The target is the cAMP-binding domain of CRP or a regulatory subunit of cAMP-dependent protein kinases, from Belliella pelovolcani.

Target sequence: MKEDYDSILTISFDAYLELFKYLSIRRYKKNEIIKDNSQIEVASRYISKGIIALYDLSLKVPACRRIYSKSETVCDMESYLTESITSSKIVAYTNCIVCELPKENEFKVIDNIPEFAKLALRINHRNATNEFRWRRLAWKNKENAYLELMQLCPDFSSIKVKDICTIIDLPERSIYRLRQKLRSN

Starting binder sequence: MATEAEKEKLVEEFRRLFEEYEDDDDKLMEEARRLKRENGEEKLAEVYRELLERGDINLAIIVFLVIVEE

Predicted structure:
Amino acid sequence: MKEDYDSILTISFDAYLELFKYLSIRRYKKNEIIKDNSQIEVASRYISKGIIALYDLSLKVPACRRIYSKSETVCDMESYLTESITSSKIVAYTNCIVCELPKENEFKVIDNIPEFAKLALRINHRNATNEFRWRRLAWKNKENAYLELMQLCPDFSSIKVKDICTIIDLPERSIYRLRQKLRSN
Amino acid sequence: MATEAEKEKLVEEFRRLFEEYEDDDDKLMEEARRLKRENGEEKLAEVYRELLERGDINLAIIVFLVIVEE
Repeated sequence: MKEDYDSILTISFDAYLELFKYLSIRRYKKNEIIKDNSQIEVASRYISKGIIALYDLSLKVPACRRIYSKSETVCDMESYLTESITSSKIVAYTNCIVCELPKENEFKVIDNIPEFAKLALRINHRNATNEFRWRRLAWKNKENAYLELMQLCPDFSSIKVKDICTIIDLPERSIYRLRQKLRSN
Repeated sequence: MATEAEKEKLVEEFRRLFEEYEDDDDKLMEEARRLKRENGEEKLAEVYRELLERGDINLAIIVFLVIVEE
């Protein structure tokens, strides 16, 4: 399931044209680091094409916490808001094309394109809801978490098993057992 | 300046490229650049505006990227 800006709130064509003046369109290759854990986050990114993953490096083995599909916005929000380094690393999961809004342009967009203030509010509410649902996966019943991940992520079939393991907090062997159980009647 | 039929044809071609080259953005851009060469920047700008009007933001970004290259 995907939503775009028009499904949340309609804004004028002229507002979209003006918005694009503040954006940078970037291409990233598969496995390219978009934001390293040694960096402060300085942009938010709308995914036009491809898949992006966020990893938590606070543990010895990197843990995938989130998979972002096209039409989603990706940002290390803690680093962005606090202007500090976090353990989060953002990596292109596939080749991808993104629209970046540098933090320095955020206030300019809000001030110069008033229609976007309402859109940004609606997008932030949707994003917050999605972030809570993703975060809760690790402490739900594991069968329910797996099923909910399938609904949450349009690109579920593209997620490596090792990353599913860390998203829902379940060992790899247990993933195969769960898949077997779900296939049987 | 493009007729409505020409514009719709180009929109359909860009959509097909976007869907066909899901895993190969280098090929996507190569084919999009071909469409730019065949039709000219004015027609692509019209397609870009049409895609924004329809709310097809993901495809509009691709067309815009091709326009602003070089």

All structures are models, and every verdict on binding is a prediction drawn from the modelled interface rather than a measurement.

If p.Phe18Tyr is applied to the binder in the first round, predicted binding rises sharply. Phe18, in the binder's first helix, rests against target Lys49. Tyrosine keeps that contact and adds a hydrogen bond to the backbone of target Ser48, suggesting that its hydroxyl anchors a ring already well placed. This variant becomes the template, the best design so far, on which further substitutions are made.

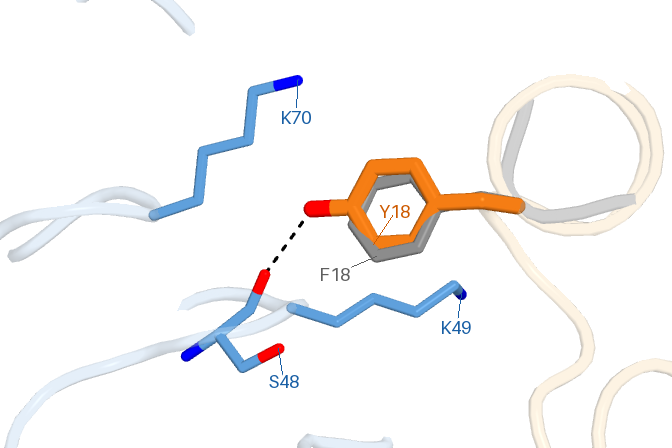
The p.Phe18Tyr site with target Ser48, Lys49 and Lys70, showing the old side chain in gray, the new in orange and target residues in blue. These views use one predicted model apiece and draw its polar contacts as dashes; the text follows the consensus of the predictions, so the two can differ.

For the variant combining p.Arg15Glu and p.Leu52Met, the interface is predicted to bind much worse. Binder position 15, in helix 1, makes no lasting target contact with either side chain. In helix 3, Leu52 lies against target Phe13, Leu17 and Phe20, whereas methionine exchanges Leu17 for Tyr16. The more flexible methionine may fit this hydrophobic patch less well, but its effect cannot be separated from the charge reversal. Neither substitution is kept.

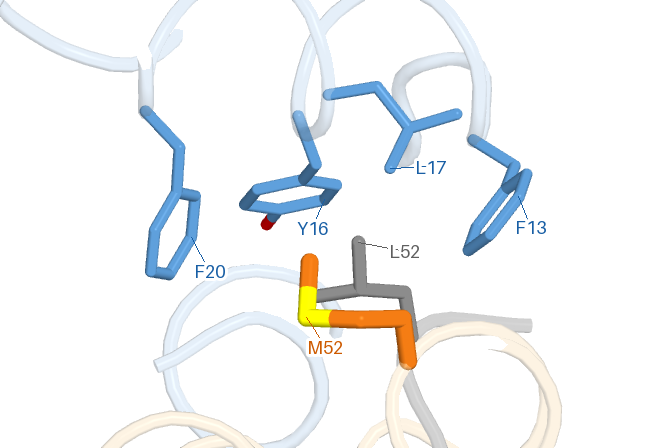
The p.Leu52Met site with target Phe13, Tyr16, Leu17 and Phe20.

If p.Tyr18Lys and p.Asp56Ser are introduced together, the predicted verdict is severe impairment. No reliable binding arrangement emerges. Lysine removes the binder's ring and puts a positive charge beside target Lys49, a plausible liability. Binder Asp56, in a loop, has no persistent target contact, though its replacement could also contribute. The template stands.

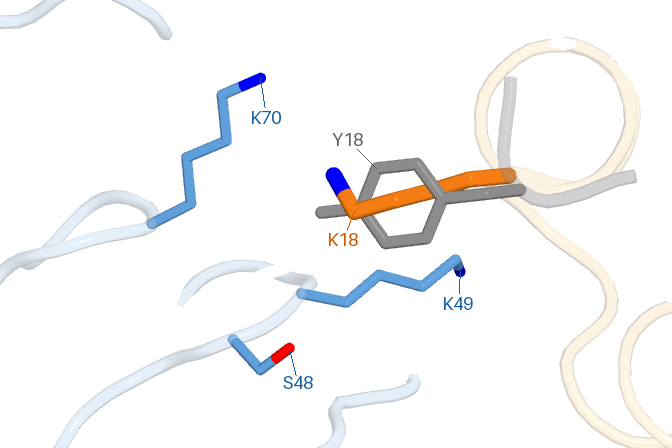
The p.Tyr18Lys site with target Ser48, Lys49 and Lys70.

If p.Tyr18Asn is applied, predicted binding stays about level. Asparagine gives up tyrosine's packing and its bond to target Ser48, but hydrogen-bonds to target Lys49 through both side-chain and backbone contacts. Binder Tyr21 and Glu22 lose their backbone bonds to that lysine, and binder Ile62 leaves target Ile97. Neutral hydrogen bonding thus appears to matter more here than the ring itself. The template retains tyrosine.

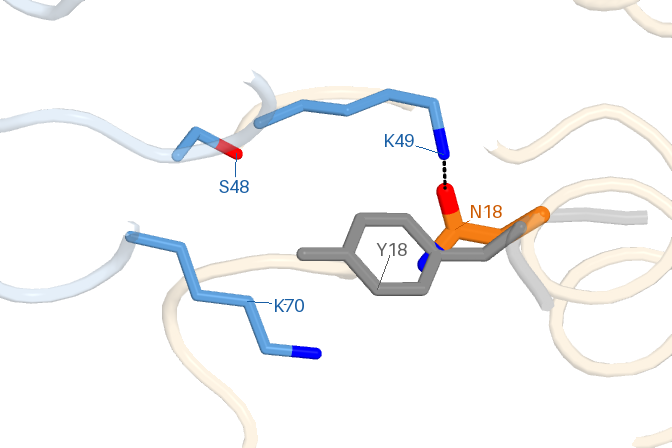
The p.Tyr18Asn site with target Ser48, Lys49 and Lys70.

For the p.Arg54Gln variant, the modelled interface binds essentially no differently. Neither side chain at this helix 3 position engages the target consistently, so the charge seems dispensable. The substitution is not carried forward.

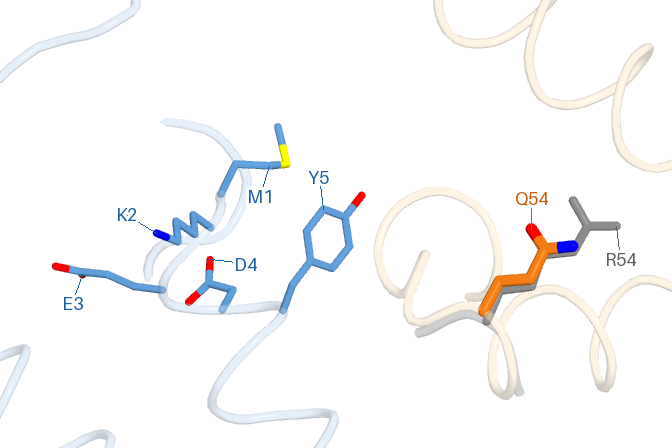
The p.Arg54Gln site with target residues Met1 to Tyr5.

If p.Glu22Asp and p.Asp25Thr are introduced, the predicted verdict is improvement. In the binder's first loop, Glu22 makes a backbone hydrogen bond to target Lys49 but lies near the like-charged target Asp155. The shorter aspartate forms a salt bridge with Lys49 and no longer has that close approach. In binder helix 2, Asp25 pairs with target Arg27 and hydrogen-bonds to target Asn95. Threonine surrenders both bonds, stays against Asn95 and adds contact with target Ile97, which suits its methyl group.

Binder Tyr18 and Asp23 also gain backbone bonds to target Lys49 and Asn95, respectively, while binder Tyr21 loses its bond to Lys49. Both substitutions enter the template, although neither can be credited alone.

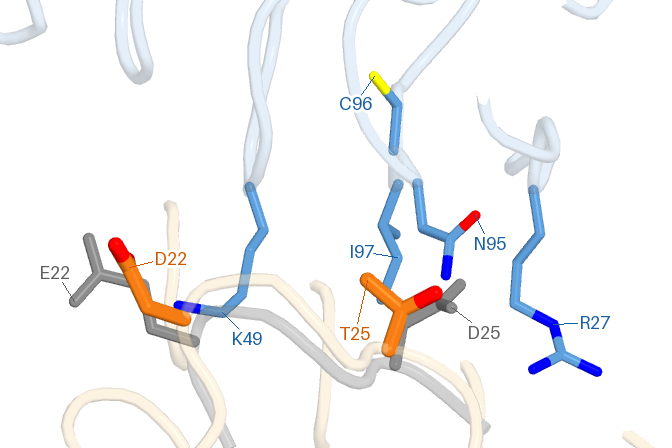
The p.Glu22Asp and p.Asp25Thr sites with target Arg27, Lys49, Asn95 and Ile97.

If p.Tyr48Asp is applied, binding is predicted to go up. Tyr48 in binder helix 3 lies on target Leu17 and Phe20, whereas aspartate contacts target Tyr16 and hydrogen-bonds to it. Binder Ala60 gains a backbone bond to the same tyrosine, and binder Phe64 moves onto it from target Ile25. The smaller side chain may let the binder settle around Tyr16 while offering its hydroxyl an acceptor. Asp48 joins the template.

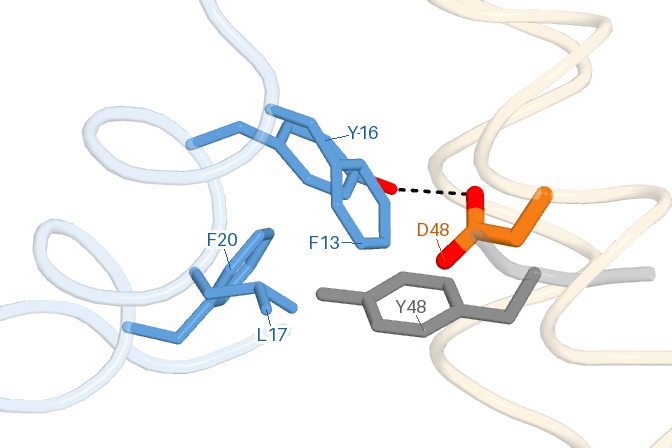
The p.Tyr48Asp site with target Phe13, Tyr16, Leu17 and Phe20.

For the p.Leu52Gln variant of this round, the interface is expected to bind far worse. In the current template, binder Leu52 nestles among target Ile11, Phe13 and Tyr16, but with glutamine the model finds no dependable placement. A polar amide is probably a poor match for these largely nonpolar surfaces. Leucine stays.

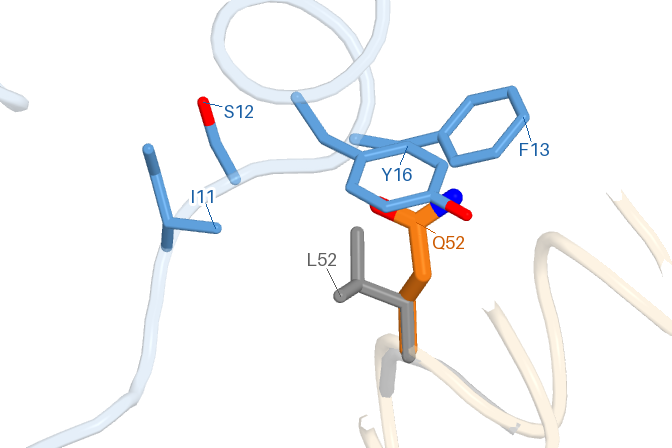
The p.Leu52Gln variant overlaid on the template's pose, with target Ile11, Ser12, Phe13 and Tyr16.

If p.Arg49Glu is introduced, the predicted verdict is a large impairment. Arg49 in binder helix 3 leans on target Phe13, and the glutamate variant cannot be positioned with confidence. Arginine's long chain and flat, cationic end suit an aromatic ring, whereas glutamate is shorter and negative, which may account for the loss. The template is unchanged.

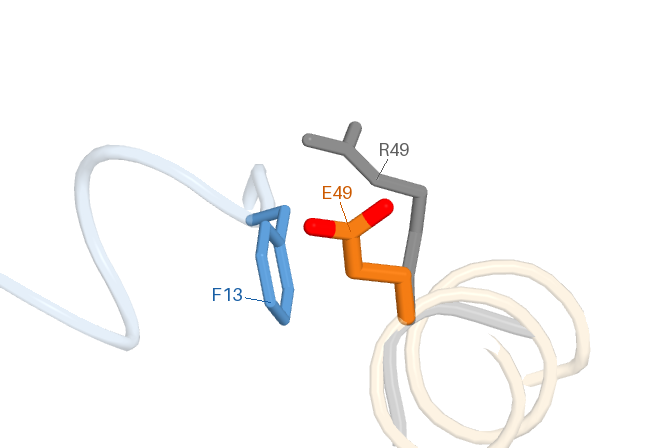
The p.Arg49Glu variant overlaid on the template's pose, with target Phe13.

If p.Gly55Glu is applied, predicted binding stays roughly flat. Gly55, in the loop after binder helix 3, has no stable target contact, and glutamate only grazes target Thr10. Binder Asp48 picks up contact with target Phe13, without evident benefit. The substitution is tolerated but not adopted.

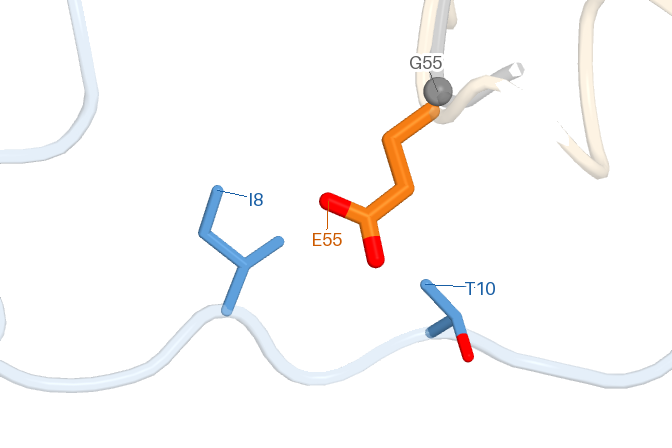
The p.Gly55Glu site with target Ile8 and Thr10.

For the variant carrying both p.Arg49Glu and p.Gly55Glu, the interface is predicted to bind much worse. The arginine that meets target Phe13 is again absent, and no credible complex results. Given the two single-substitution rounds, the damage most likely comes from binder position 49, with the loop glutamate providing no rescue. The pair is discarded.

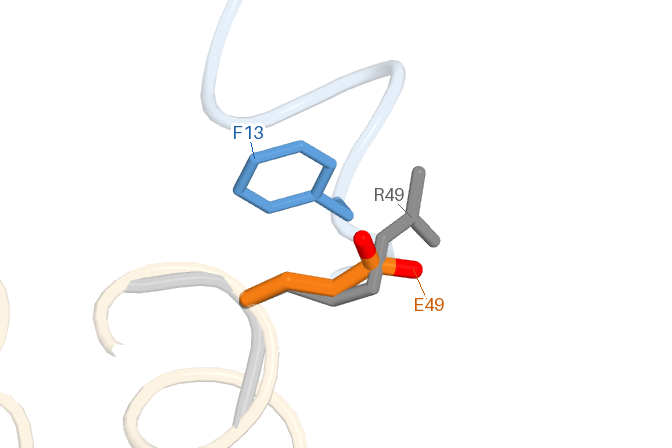
The p.Arg49Glu site of the double variant overlaid on the template's pose, with target Phe13.

If p.Asp24Gly is introduced, the computed verdict is marked impairment. Asp24, just before binder helix 2, merely brushes target Asn95, and glycine makes no sustained contact. The neighbours suffer, however, as binder Asp23 and Thr25 both let go of Asn95 and binder Leu28 leaves target Lys49. Aspartate may cap the helix and steady a loop that glycine leaves too flexible. The template keeps Asp24.

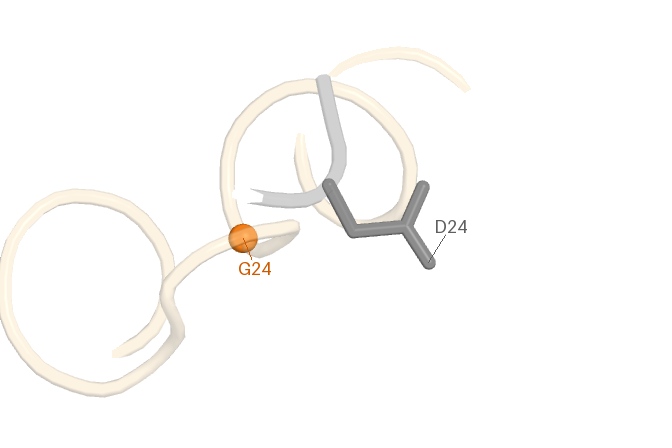
The p.Asp24Gly site, with the previous binder overlaid on the new pose and no target residue near enough to draw.

If p.Arg49His is applied, predicted binding falls steeply. The variant has no trustworthy docked structure, even though histidine could in principle stack on target Phe13. Histidine is shorter than arginine and mostly uncharged, so this round and the glutamate rounds together point to a need for reach, positive charge or both. Arginine remains.

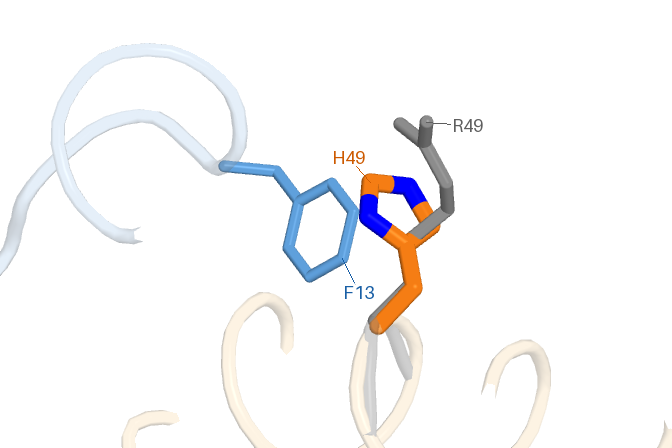
The p.Arg49His variant overlaid on the template's pose, with target Phe13.

For the p.Tyr21Glu variant, the interface is expected to bind far worse. Tyr21, in the binder's first loop, makes only glancing contact with target Lys49, yet glutamate leaves the placement uncertain. The contacts do not explain this, although the ring may support the binder's own fold. The substitution is set aside.

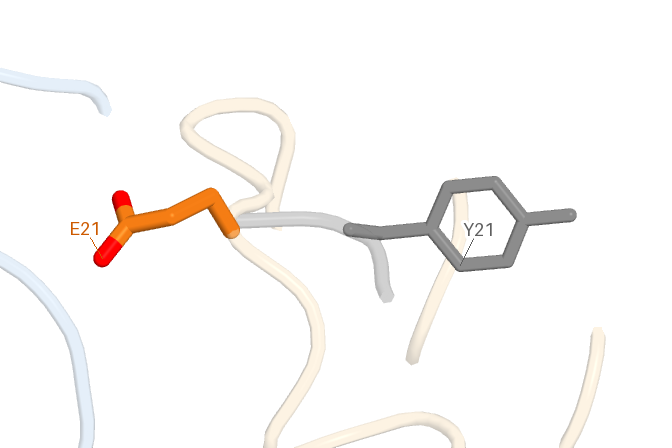
The p.Tyr21Glu variant overlaid on the template's pose, with no target residue near enough to draw.

If p.Ile61Glu is introduced, the predicted verdict is severe impairment. Ile61 in binder helix 4 sits against Ile25, Tyr46, Ser48 and Cys99 on the target's strands. With glutamate the binder shifts, and the new side chain hydrogen-bonds to target Ser48 and the backbone of target Met1 while touching target Lys70. Binder helix 2 gains packing on target Arg27 and Ile97, but binder Tyr18 and Asp48 lose their hydrogen bonds to the target. The mostly hydrophobic site apparently cannot house a charge, and the template keeps isoleucine.

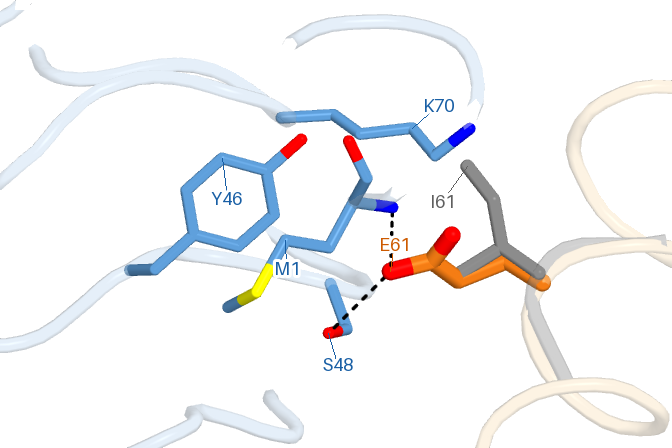
The p.Ile61Glu site, with the previous binder overlaid on the new pose and target Met1, Tyr46, Ser48 and Lys70 drawn.

If p.Asp22Val is applied, binding is predicted to drop sharply. Valine cannot reproduce the salt bridge from binder Asp22 to target Lys49, and the model reaches no convincing complex. The lost charge pair is a likely cause, though a branched side chain might also strain the loop. Aspartate is retained.

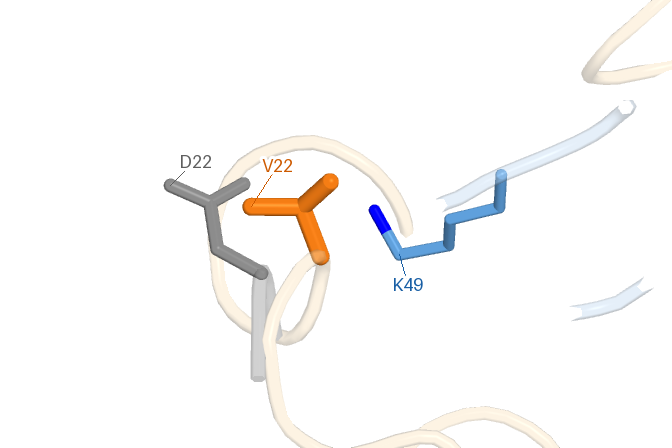
The p.Asp22Val variant overlaid on the template's pose, with target Lys49.

For the p.Asn58Asp variant, the modelled interface binds much worse. Asn58 in binder helix 4 hydrogen-bonds to target Tyr46 and Ser71, makes a backbone bond with target Ser48, and fits against Tyr46 and Ser48. Aspartate is almost identical in shape, yet yields no reliable arrangement. The site probably needs the amide's hydrogen-bond donor, or resists a buried charge. The template is left as it is.

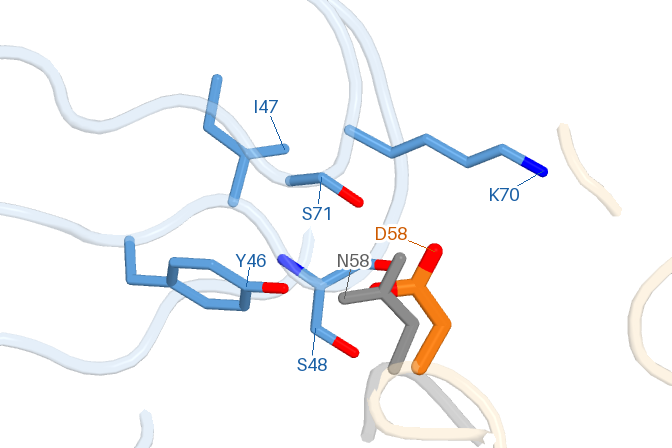
The p.Asn58Asp variant overlaid on the template's pose, with target Tyr46, Ser48, Lys70 and Ser71.

The best design overall carries p.Phe18Tyr, p.Glu22Asp, p.Asp25Thr and p.Tyr48Asp. Its interface is modelled with confidence, and it is predicted to bind far better than the starting binder.

Final binder sequence: MATEAEKEKLVEEFRRLYEEYDDDTDKLMEEARRLKRENGEEKLAEVDRELLERGDINLAIIVFLVIVEE

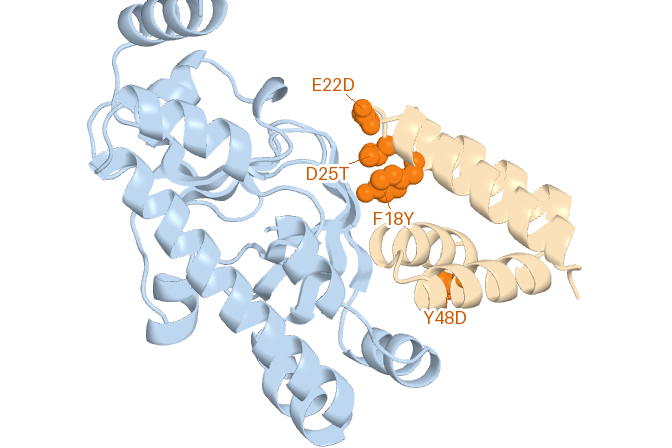
The final complex, with the target in pale blue, the binder in pale orange and the substituted side chains as orange spheres.

Around target Ser48 and Lys49, the predictions favor a neutral hydrogen-bonding side chain at binder position 18, either tyrosine or asparagine, and aspartate at 22, adopted together with Thr25 against target Asn95 and Ile97. On the target's strands, they favor hydrophobic Ile61 and the uncharged amide of Asn58. On the target's helical patch, they favor leucine at binder position 52, arginine at 49 against Phe13, and a small acceptor, Asp48, beside Tyr16.

The predictions disfavor acidic residues at binder positions 49, 58 and 61, histidine at 49, glutamine at 52 and valine at 22. They also favor preserving binder Tyr21 and Asp24 despite their minimal target contact, whereas the substitutions tried alone at 54 and 55 make little predicted difference.